# Reading the interface between an antibody Fv and the toxin HicA

A phenylalanine projects from a helix of HicA, a toxin from the Microgenomates group, and the antibody Fv examined here was modelled against the surface around it. That surface mixed small and hydrophobic residues with a border of charged ones.

Target sequence: MSKLPFLKSREVLSLLFACGFEKVCTTGSHIRLRKGKHLVTVAFHSKGSIPVGTLKSIIRQSGLTQEEFFKRKP

Starting design: VH: QVQLQESGPGLVKPSQTLSLTCSFSGFSFDDLEYTWGWIRQPSGKGLEWLATITVVDITAHNPSLKSRLTISKDTSKNQVSLKITSVTAADTAVYFCARFKHGYPKYWGQGTLVTVSS VL: DIQMTQSTSSLSASVGDRVTITCRASQRISKWLAWYQQKPGKAVKLLIYLASRLQSGVPSRFSGSGSGTDYTLTISSLQQEDFATYFCQQFYERSYTFGQGTKLEIK

Predicted starting complex, target first:
Amino acid sequence: MSKLPFLKSREVLSLLFACGFEKVCTTGSHIRLRKGKHLVTVAFHSKGSIPVGTLKSIIRQSGLTQEEFFKRKP
Amino acid sequence: QVQLQESGPGLVKPSQTLSLTCSFSGFSFDDLEYTWGWIRQPSGKGLEWLATITVVDITAHNPSLKSRLTISKDTSKNQVSLKITSVTAADTAVYFCARFKHGYPKYWGQGTLVTVSS
Amino acid sequence: DIQMTQSTSSLSASVGDRVTITCRASQRISKWLAWYQQKPGKAVKLLIYLASRLQSGVPSRFSGSGSGTDYTLTISSLQQEDFATYFCQQFYERSYTFGQGTKLEIK
């Protein structure tokens, strides 16, 4: 849980899309995504990594575990 | 419009590395909603997902094969590649590349047969 | 991993019949399921996604339904070109798994 990678907003969006989320709307820089009953909002920025606390909140909103969200080769 | 074409060796000897390339046209690697990947089908058996790669190079692998699989892309050549190390007869299959949208394979190549035989 | 089970491995039917193919998931997948058609020598074709949404270019005689763990693909009036193998696939988790297939045969 405490060892989250540094991700840009493009990388977070790409992972959410890969997990089956669909974009439902955009308000300013904020992109809202949905999968079933789960709603996630991502603030899109072309620069810099998303703060770790924000990433944790995004994963929590998604209803996924960190393992499910990252699905990386061990 | 969208076309995917697999290219592979046809025949590979046991213990060698199987290398596959998927070439595509009609798309660029800039749409975050799409992912590319590989699925295989052994003769007379079901479909088995192998690996995927996103526009931003984030990968996922089938856990049952994970240490043997490497997926990569080359955006300048419009190619996605898969390597499977230490192959055995169990790796004999038709190999498909596919383009996934929101996690399910929407566009499939026609497949290429790879036989692992001594 | 979520296991997908198609309990019927083959099914015989005549042109014009209404055909139903079933698929069961080992846990709830919340309609994150797709159906595919496979014919020998041809690329696999997506028919249905999100359990019930018809892919563009797929004839309207194909439909999907279901929820929770139980899903069905229905062909309302079977045509000659519909003889093929049909697979379900779950997409609820990123370890995508397929059913073993149901072969639809003439007669």

All structures and outcomes here were computed, and no affinity was measured. Binder residues are marked HC (heavy chain) or LC (light chain), and unmarked residues belong to HicA. Numbering runs sequentially along each chain, without an antibody numbering scheme.

In the starting model, that phenylalanine, F17, lay against HC L32 and HC E33. CDR-H2 covered R10, E11, S14 and L15, while the light chain reached A18, C19, K35 and K71. Each variant was made from, and compared with, the current lead, meaning the best design up to that point.

## LC Y96V

Carrying LC Y96V, the binder was predicted to bind like the starting design, which remained the current lead. This CDR-L3 tyrosine had hydrogen-bonded to the backbone of A18, whereas valine made no consistent contact. The bond apparently contributed little, as can happen when water serves a polar group equally well.

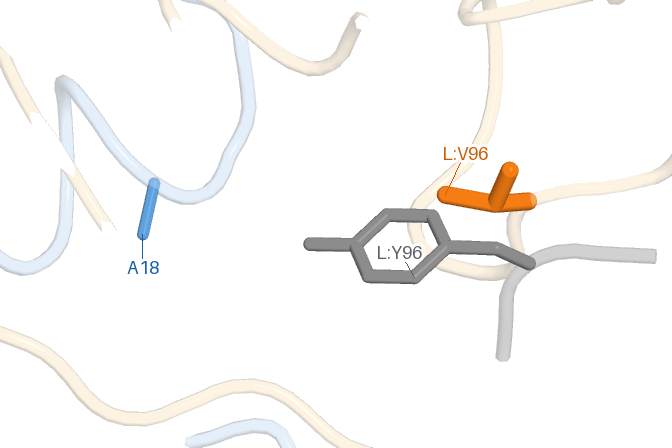
LC Y96V beside A18, with the old side chain in gray, the new one in orange and the target in blue. Only one of the repeated predictions is pictured each time, with dashes for its possible hydrogen bonds; some don't hold up in repeat predictions, and the text doesn't count them.

## HC H61Y

The predicted outcome for HC H61Y was a wash, and the current lead stood. Histidine at this CDR-H2 position only grazed K73, while the longer tyrosine rested against it. Covering a flexible lysine in a loop may have offered little energetic return.

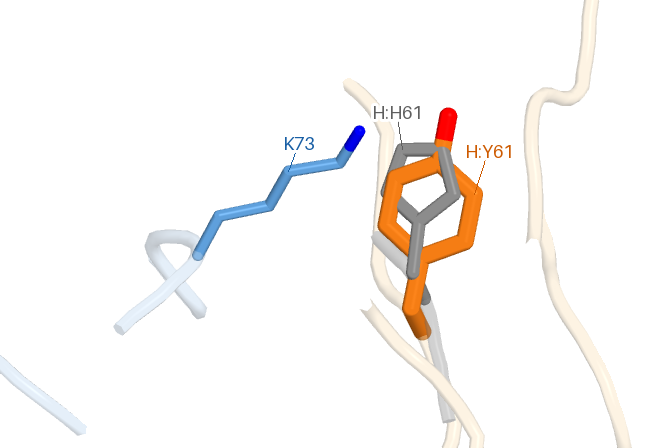
HC H61Y beside target residue K73.

## HC G103F

The HC G103F mutation sharply reduced predicted affinity and was dropped. The CDR-H3 glycine had lightly brushed F17 and A18, and with phenylalanine the binder could not be placed reliably. Glycine may have left room for the target helix to approach, or allowed a loop shape that other residues strain.

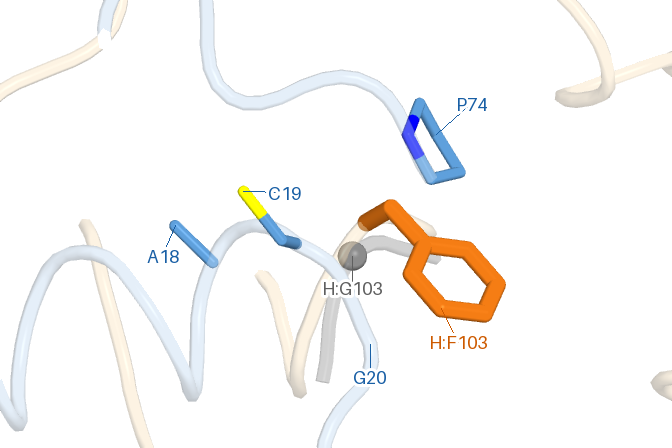
HC G103F with target residues A18, C19, G20 and P74.

## LC Y92F

With LC Y92F, the binder was expected to bind much like the current lead, so tyrosine stayed. Both residues made a backbone hydrogen bond from CDR-L3 to K35. Removing the ring's hydroxyl left the main-chain atoms intact, which probably explained the tolerance.

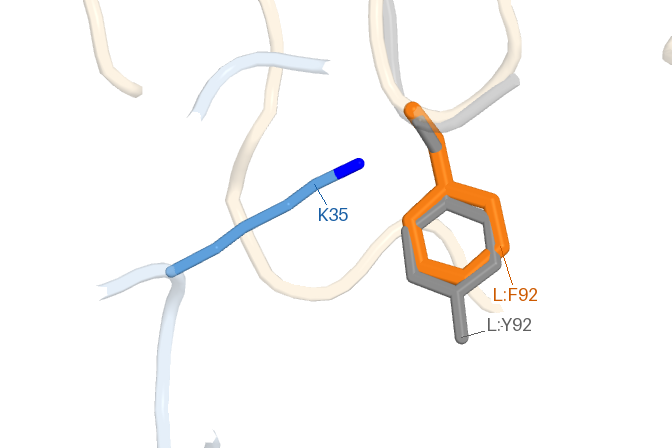
LC Y92F beside target residue K35.

## HC V55Q

Against the current lead, HC V55Q was a computed draw and was not kept. Valine in CDR-H2 skimmed R10 and S14, and glutamine skimmed only S14. Neither engaged the helix closely, suggesting that the position had little influence.

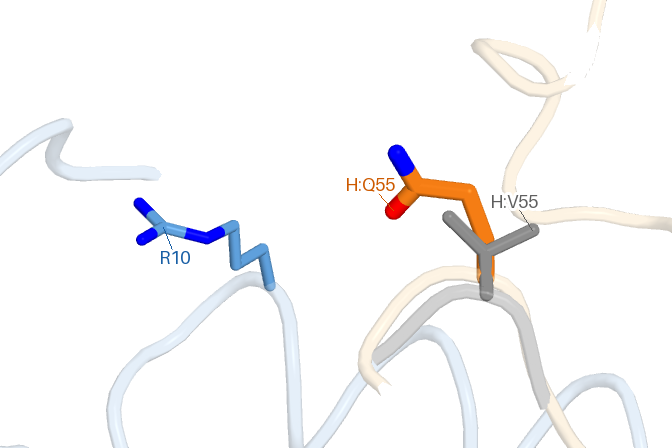
HC V55Q near target residue R10.

## HC L32W

The HC L32W mutation greatly lowered modelled affinity, and leucine was retained. From CDR-H1, leucine had nestled among R10, L13 and F17, along successive turns of the helix. Tryptophan yielded no dependable binding arrangement. Although also hydrophobic, its rigid double ring was probably too large for that space.

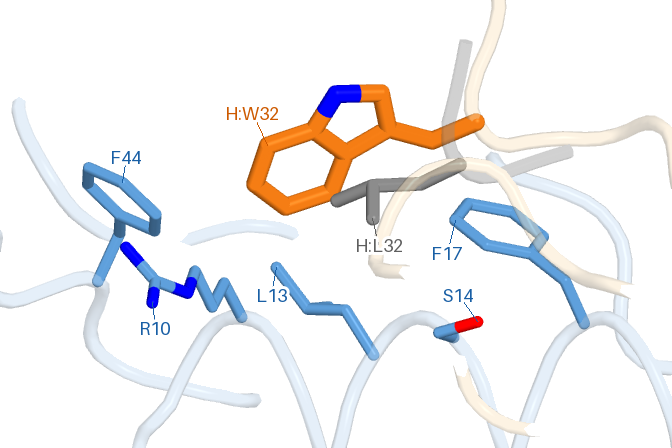
HC L32W with target residues R10, L13, S14, F17 and F44.

## HC E33D

Carrying HC E33D, the binder was predicted to bind far worse than the current lead, which stood. The CDR-H1 glutamate had lain against F17, and aspartate left the complex uncertain. Because aspartate keeps the charge but is one methylene shorter, the loss pointed to reach or packing surface.

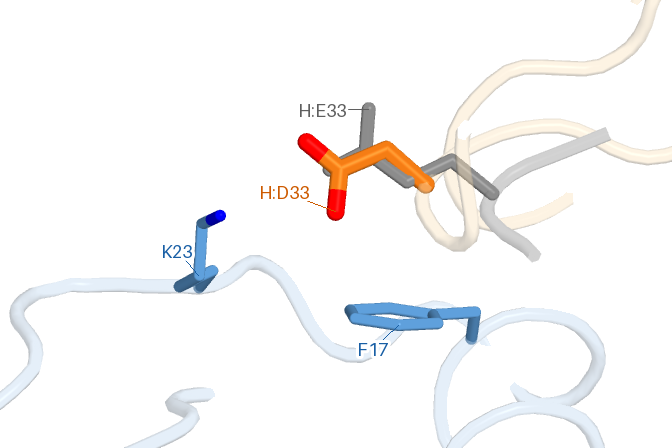
HC E33D with target residues F17 and K23.

## LC R94M

The computed result for LC R94M was a tie, so arginine remained. In CDR-L3 it had contacted A18, C19 and K71. Methionine settled against R72 instead, and HC I58 also gained contact with R72. The new packing may have offset what was lost.

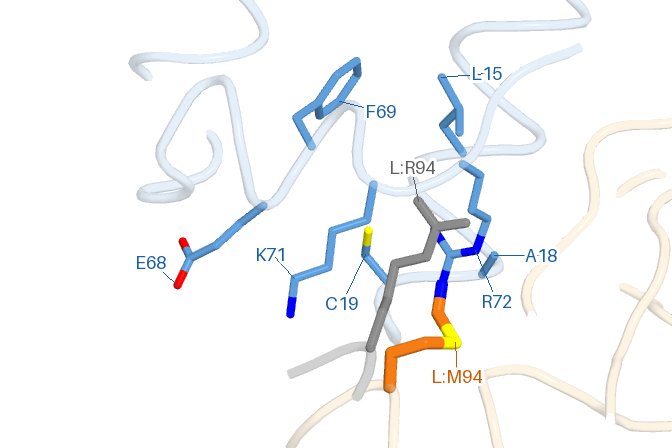
LC R94M with nearby target residues, including A18, C19, K71 and R72.

## HC E33Y

The HC E33Y mutation reduced predicted affinity and was set aside. An aromatic ring can pair well with phenylalanine, but here glutamate's contact with F17 gave way to a complex that could not be modelled with confidence. Together with the aspartate result, this suggested a need for a long, slender, acidic side chain.

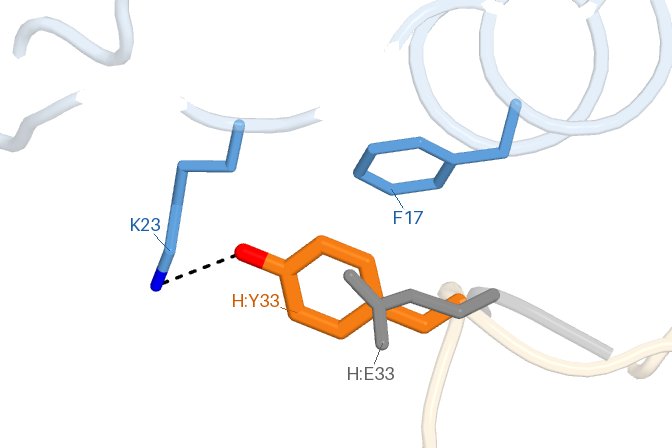
HC E33Y with target residues F17 and K23.

## LC F91Y

With LC F91Y, the binder was predicted to bind far better, and it became the current lead. Phenylalanine in CDR-L3 had rested on C19, yet tyrosine held no consistent target contact. The gains appeared nearby: LC W32 hydrogen-bonded to the backbone of G20, and LC Y92 leaned against K35. The added hydroxyl may have repositioned neighbouring side chains, though the contacts did not fully explain so large an effect.

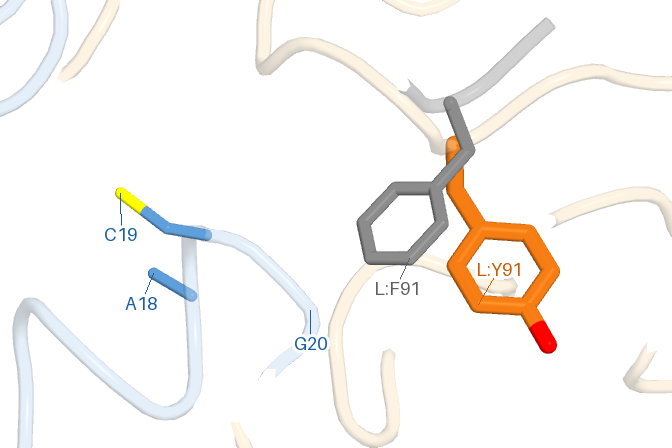
LC F91Y with target residues A18, C19 and G20.

## HC G103D

Compared with the current lead, HC G103D was a large predicted loss, and glycine stayed. Its light contact with F17 and A18 was replaced by an unreliable placement of the binder. Since a small acid and a large aromatic both fared badly, crowding or backbone geometry seemed a likelier cause than charge.

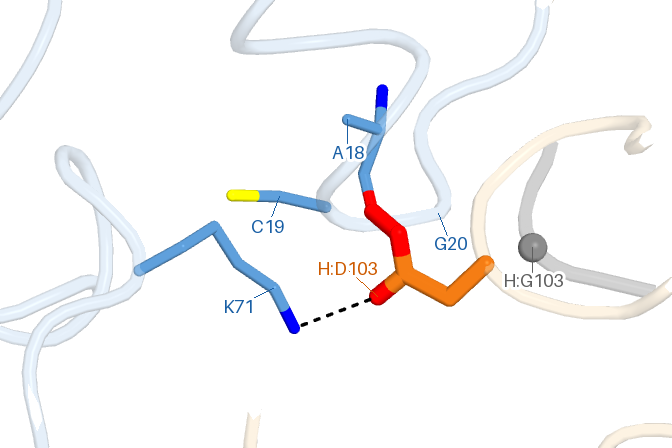
HC G103D with target residues A18, C19, G20 and K71.

## HC E33D on the LC F91Y background

The HC E33D mutation lowered predicted affinity in this background too and was discarded. This time contacts could be read: aspartate only grazed F17, where glutamate had lain firmly against it. Elsewhere, HC H61 gained packing with K73 and HC L69 a backbone hydrogen bond to it, but these evidently did not compensate.

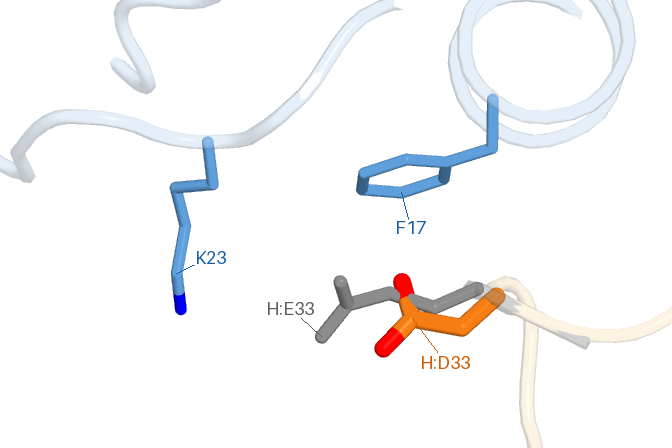
HC E33D beside target residues F17 and K23.

## LC S95T

Carrying LC S95T, the binder was expected to match the current lead, which kept its serine. Both residues hydrogen-bonded from CDR-L3 to K71. Threonine preserved the hydroxyl, and its extra methyl group appeared to fit without adding anything useful.

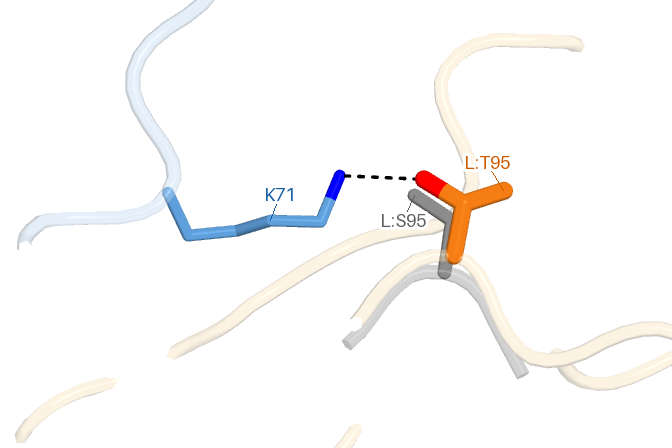
LC S95T beside target residue K71.

## LC W32V

The predicted outcome for LC W32V was a gain, and it joined LC F91Y in the current lead. The CDR-L1 tryptophan had covered K35 and G36 and hydrogen-bonded to the G20 backbone. Valine kept only the K35 contact.

Elsewhere, HC H102 formed a main-chain hydrogen bond with the G20 backbone, HC T54 pressed against S14, and LC D1 made a salt bridge with K71, while HC A60 lost touch with that lysine. Removing the bulky ring may have let the whole Fv seat more comfortably.

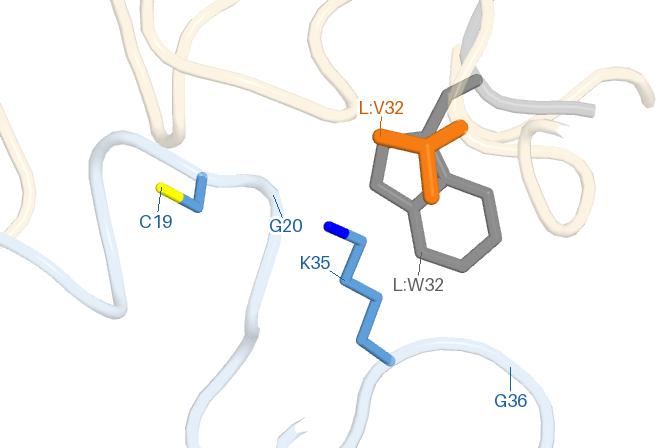
LC W32V with target residues C19, G20, K35 and G36.

## LC V32Q

The LC V32Q mutation was neutral for predicted affinity and was not adopted. Glutamine, like valine, rested against K35. HC A60 regained K71, and LC R94 hydrogen-bonded to the E68 backbone, but HC T54 lost its packing with S14 and HC I58 with E11. HC H102 traded its G20 hydrogen bond for packing. The position thus seemed to accept polar and nonpolar residues smaller than tryptophan.

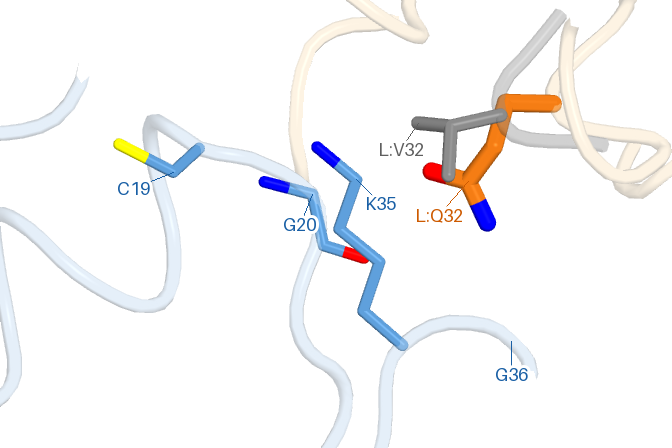
LC V32Q with target residues C19, G20, K35 and G36.

## HC V56T

With HC V56T, modelled binding resembled that of the current lead, so valine stayed. The similarly shaped threonine preserved the CDR-H2 contacts with R10 and E11 and added a hydrogen bond to S14. That bond may only have repaid the cost of stripping water from the hydroxyl.

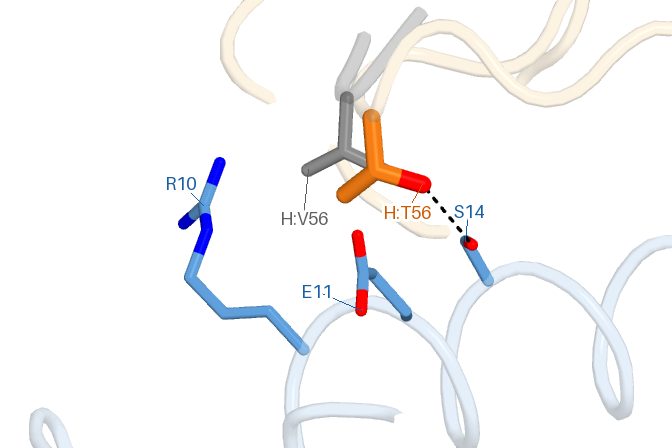
HC V56T with target residues R10, E11 and S14.

## HC A60L + LC S95A

The computed outcome for HC A60L + LC S95A was a wash, and neither mutation was carried forward. In CDR-H2, leucine brushed A18, K71 and R72, where alanine had made no lasting contact. In CDR-L3, alanine gave up serine's contact with K71.

LC R94 gained a hydrogen bond to the L15 backbone but left K71, LC E93 lost its salt bridge with K71, and LC Y92 lost contact with L64. The mutations could have been individually neutral or could have cancelled out.

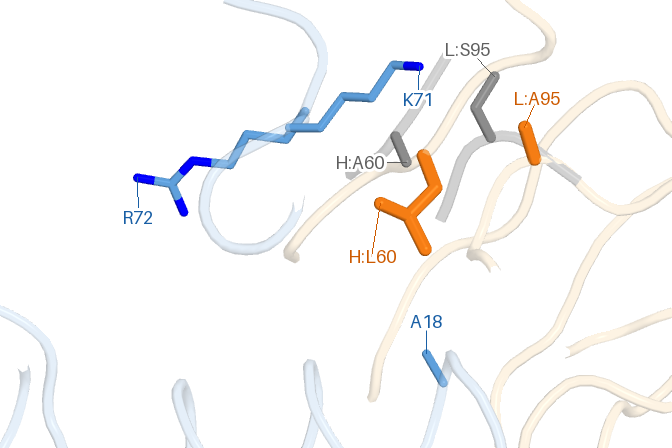
HC A60L + LC S95A with target residues A18, K71 and R72.

## HC T35F + LC V32N

The HC T35F + LC V32N pair enhanced predicted affinity, and this variant became the current lead. Threonine in CDR-H1 had made no stable target contact, whereas phenylalanine reached A18, whose small methyl side chain suits the close approach of a ring. In CDR-L1, asparagine kept valine's contact with K35 and added a hydrogen bond to the G20 backbone.

HC E33 also gained packing and a salt bridge with K23. Lost were the packing of HC T54 against S14, the bond between HC H102 and G20, and the salt bridge between LC D1 and K71. Neither mutation was tried alone, so the credit belonged to the pair.

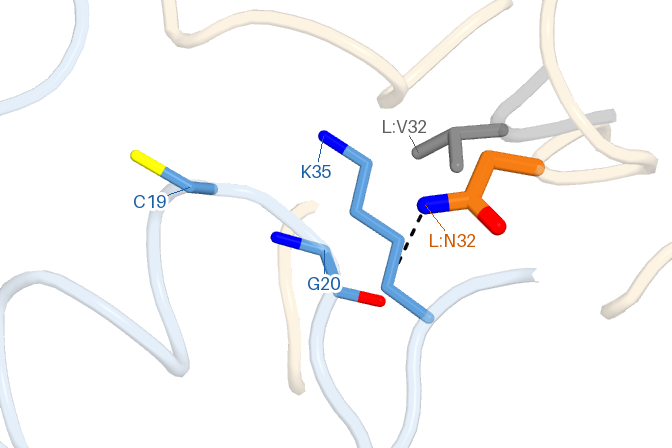
The LC V32N mutation with target residues C19, G20 and K35.

## HC T35F + LC W32N + LC F91Y

The best design overall differed from the start by HC T35F + LC W32N + LC F91Y. It was predicted to bind far better than the starting design, and its interface was modelled with confidence.

Final design: VH: QVQLQESGPGLVKPSQTLSLTCSFSGFSFDDLEYFWGWIRQPSGKGLEWLATITVVDITAHNPSLKSRLTISKDTSKNQVSLKITSVTAADTAVYFCARFKHGYPKYWGQGTLVTVSS VL: DIQMTQSTSSLSASVGDRVTITCRASQRISKNLAWYQQKPGKAVKLLIYLASRLQSGVPSRFSGSGSGTDYTLTISSLQQEDFATYFCQQYYERSYTFGQGTKLEIK

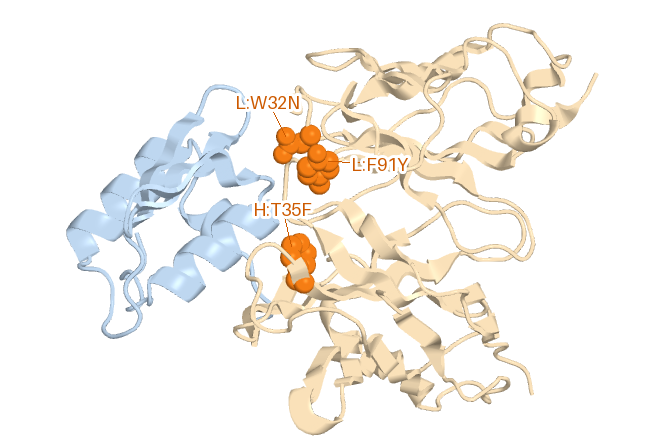
The whole final complex, with HicA in pale blue, the binder in pale orange and the side chains that differ from the start as orange spheres.

## What HicA wanted from a binder

The predictions favored a precise fit around F17. HC L32 supplied a medium-sized aliphatic side chain against R10, L13 and F17. HC E33 supplied an acid long enough to lie against F17 and, in the final model, pair with K23. Further along the helix, HC T54 hydrogen-bonded to S14, and the branched HC V56 and HC I58 covered R10, E11 and L15.

Around G20 and K35, the predictions strongly favored tyrosine over phenylalanine at LC 91, where it finally rested against G20, and preferred something smaller than tryptophan at LC 32. Asparagine there was favored in combination with phenylalanine at HC 35, over A18.

The mutations to avoid, by these predictions, were tryptophan at HC 32, a shorter or aromatic residue at HC 33, and replacement of glycine at HC 103. Mutations facing the K71 to K73 loop made little difference, and an extra hydrogen bond did not guarantee a gain. Modelled affinity responded most to side-chain fit along the stretch from F17 to G20.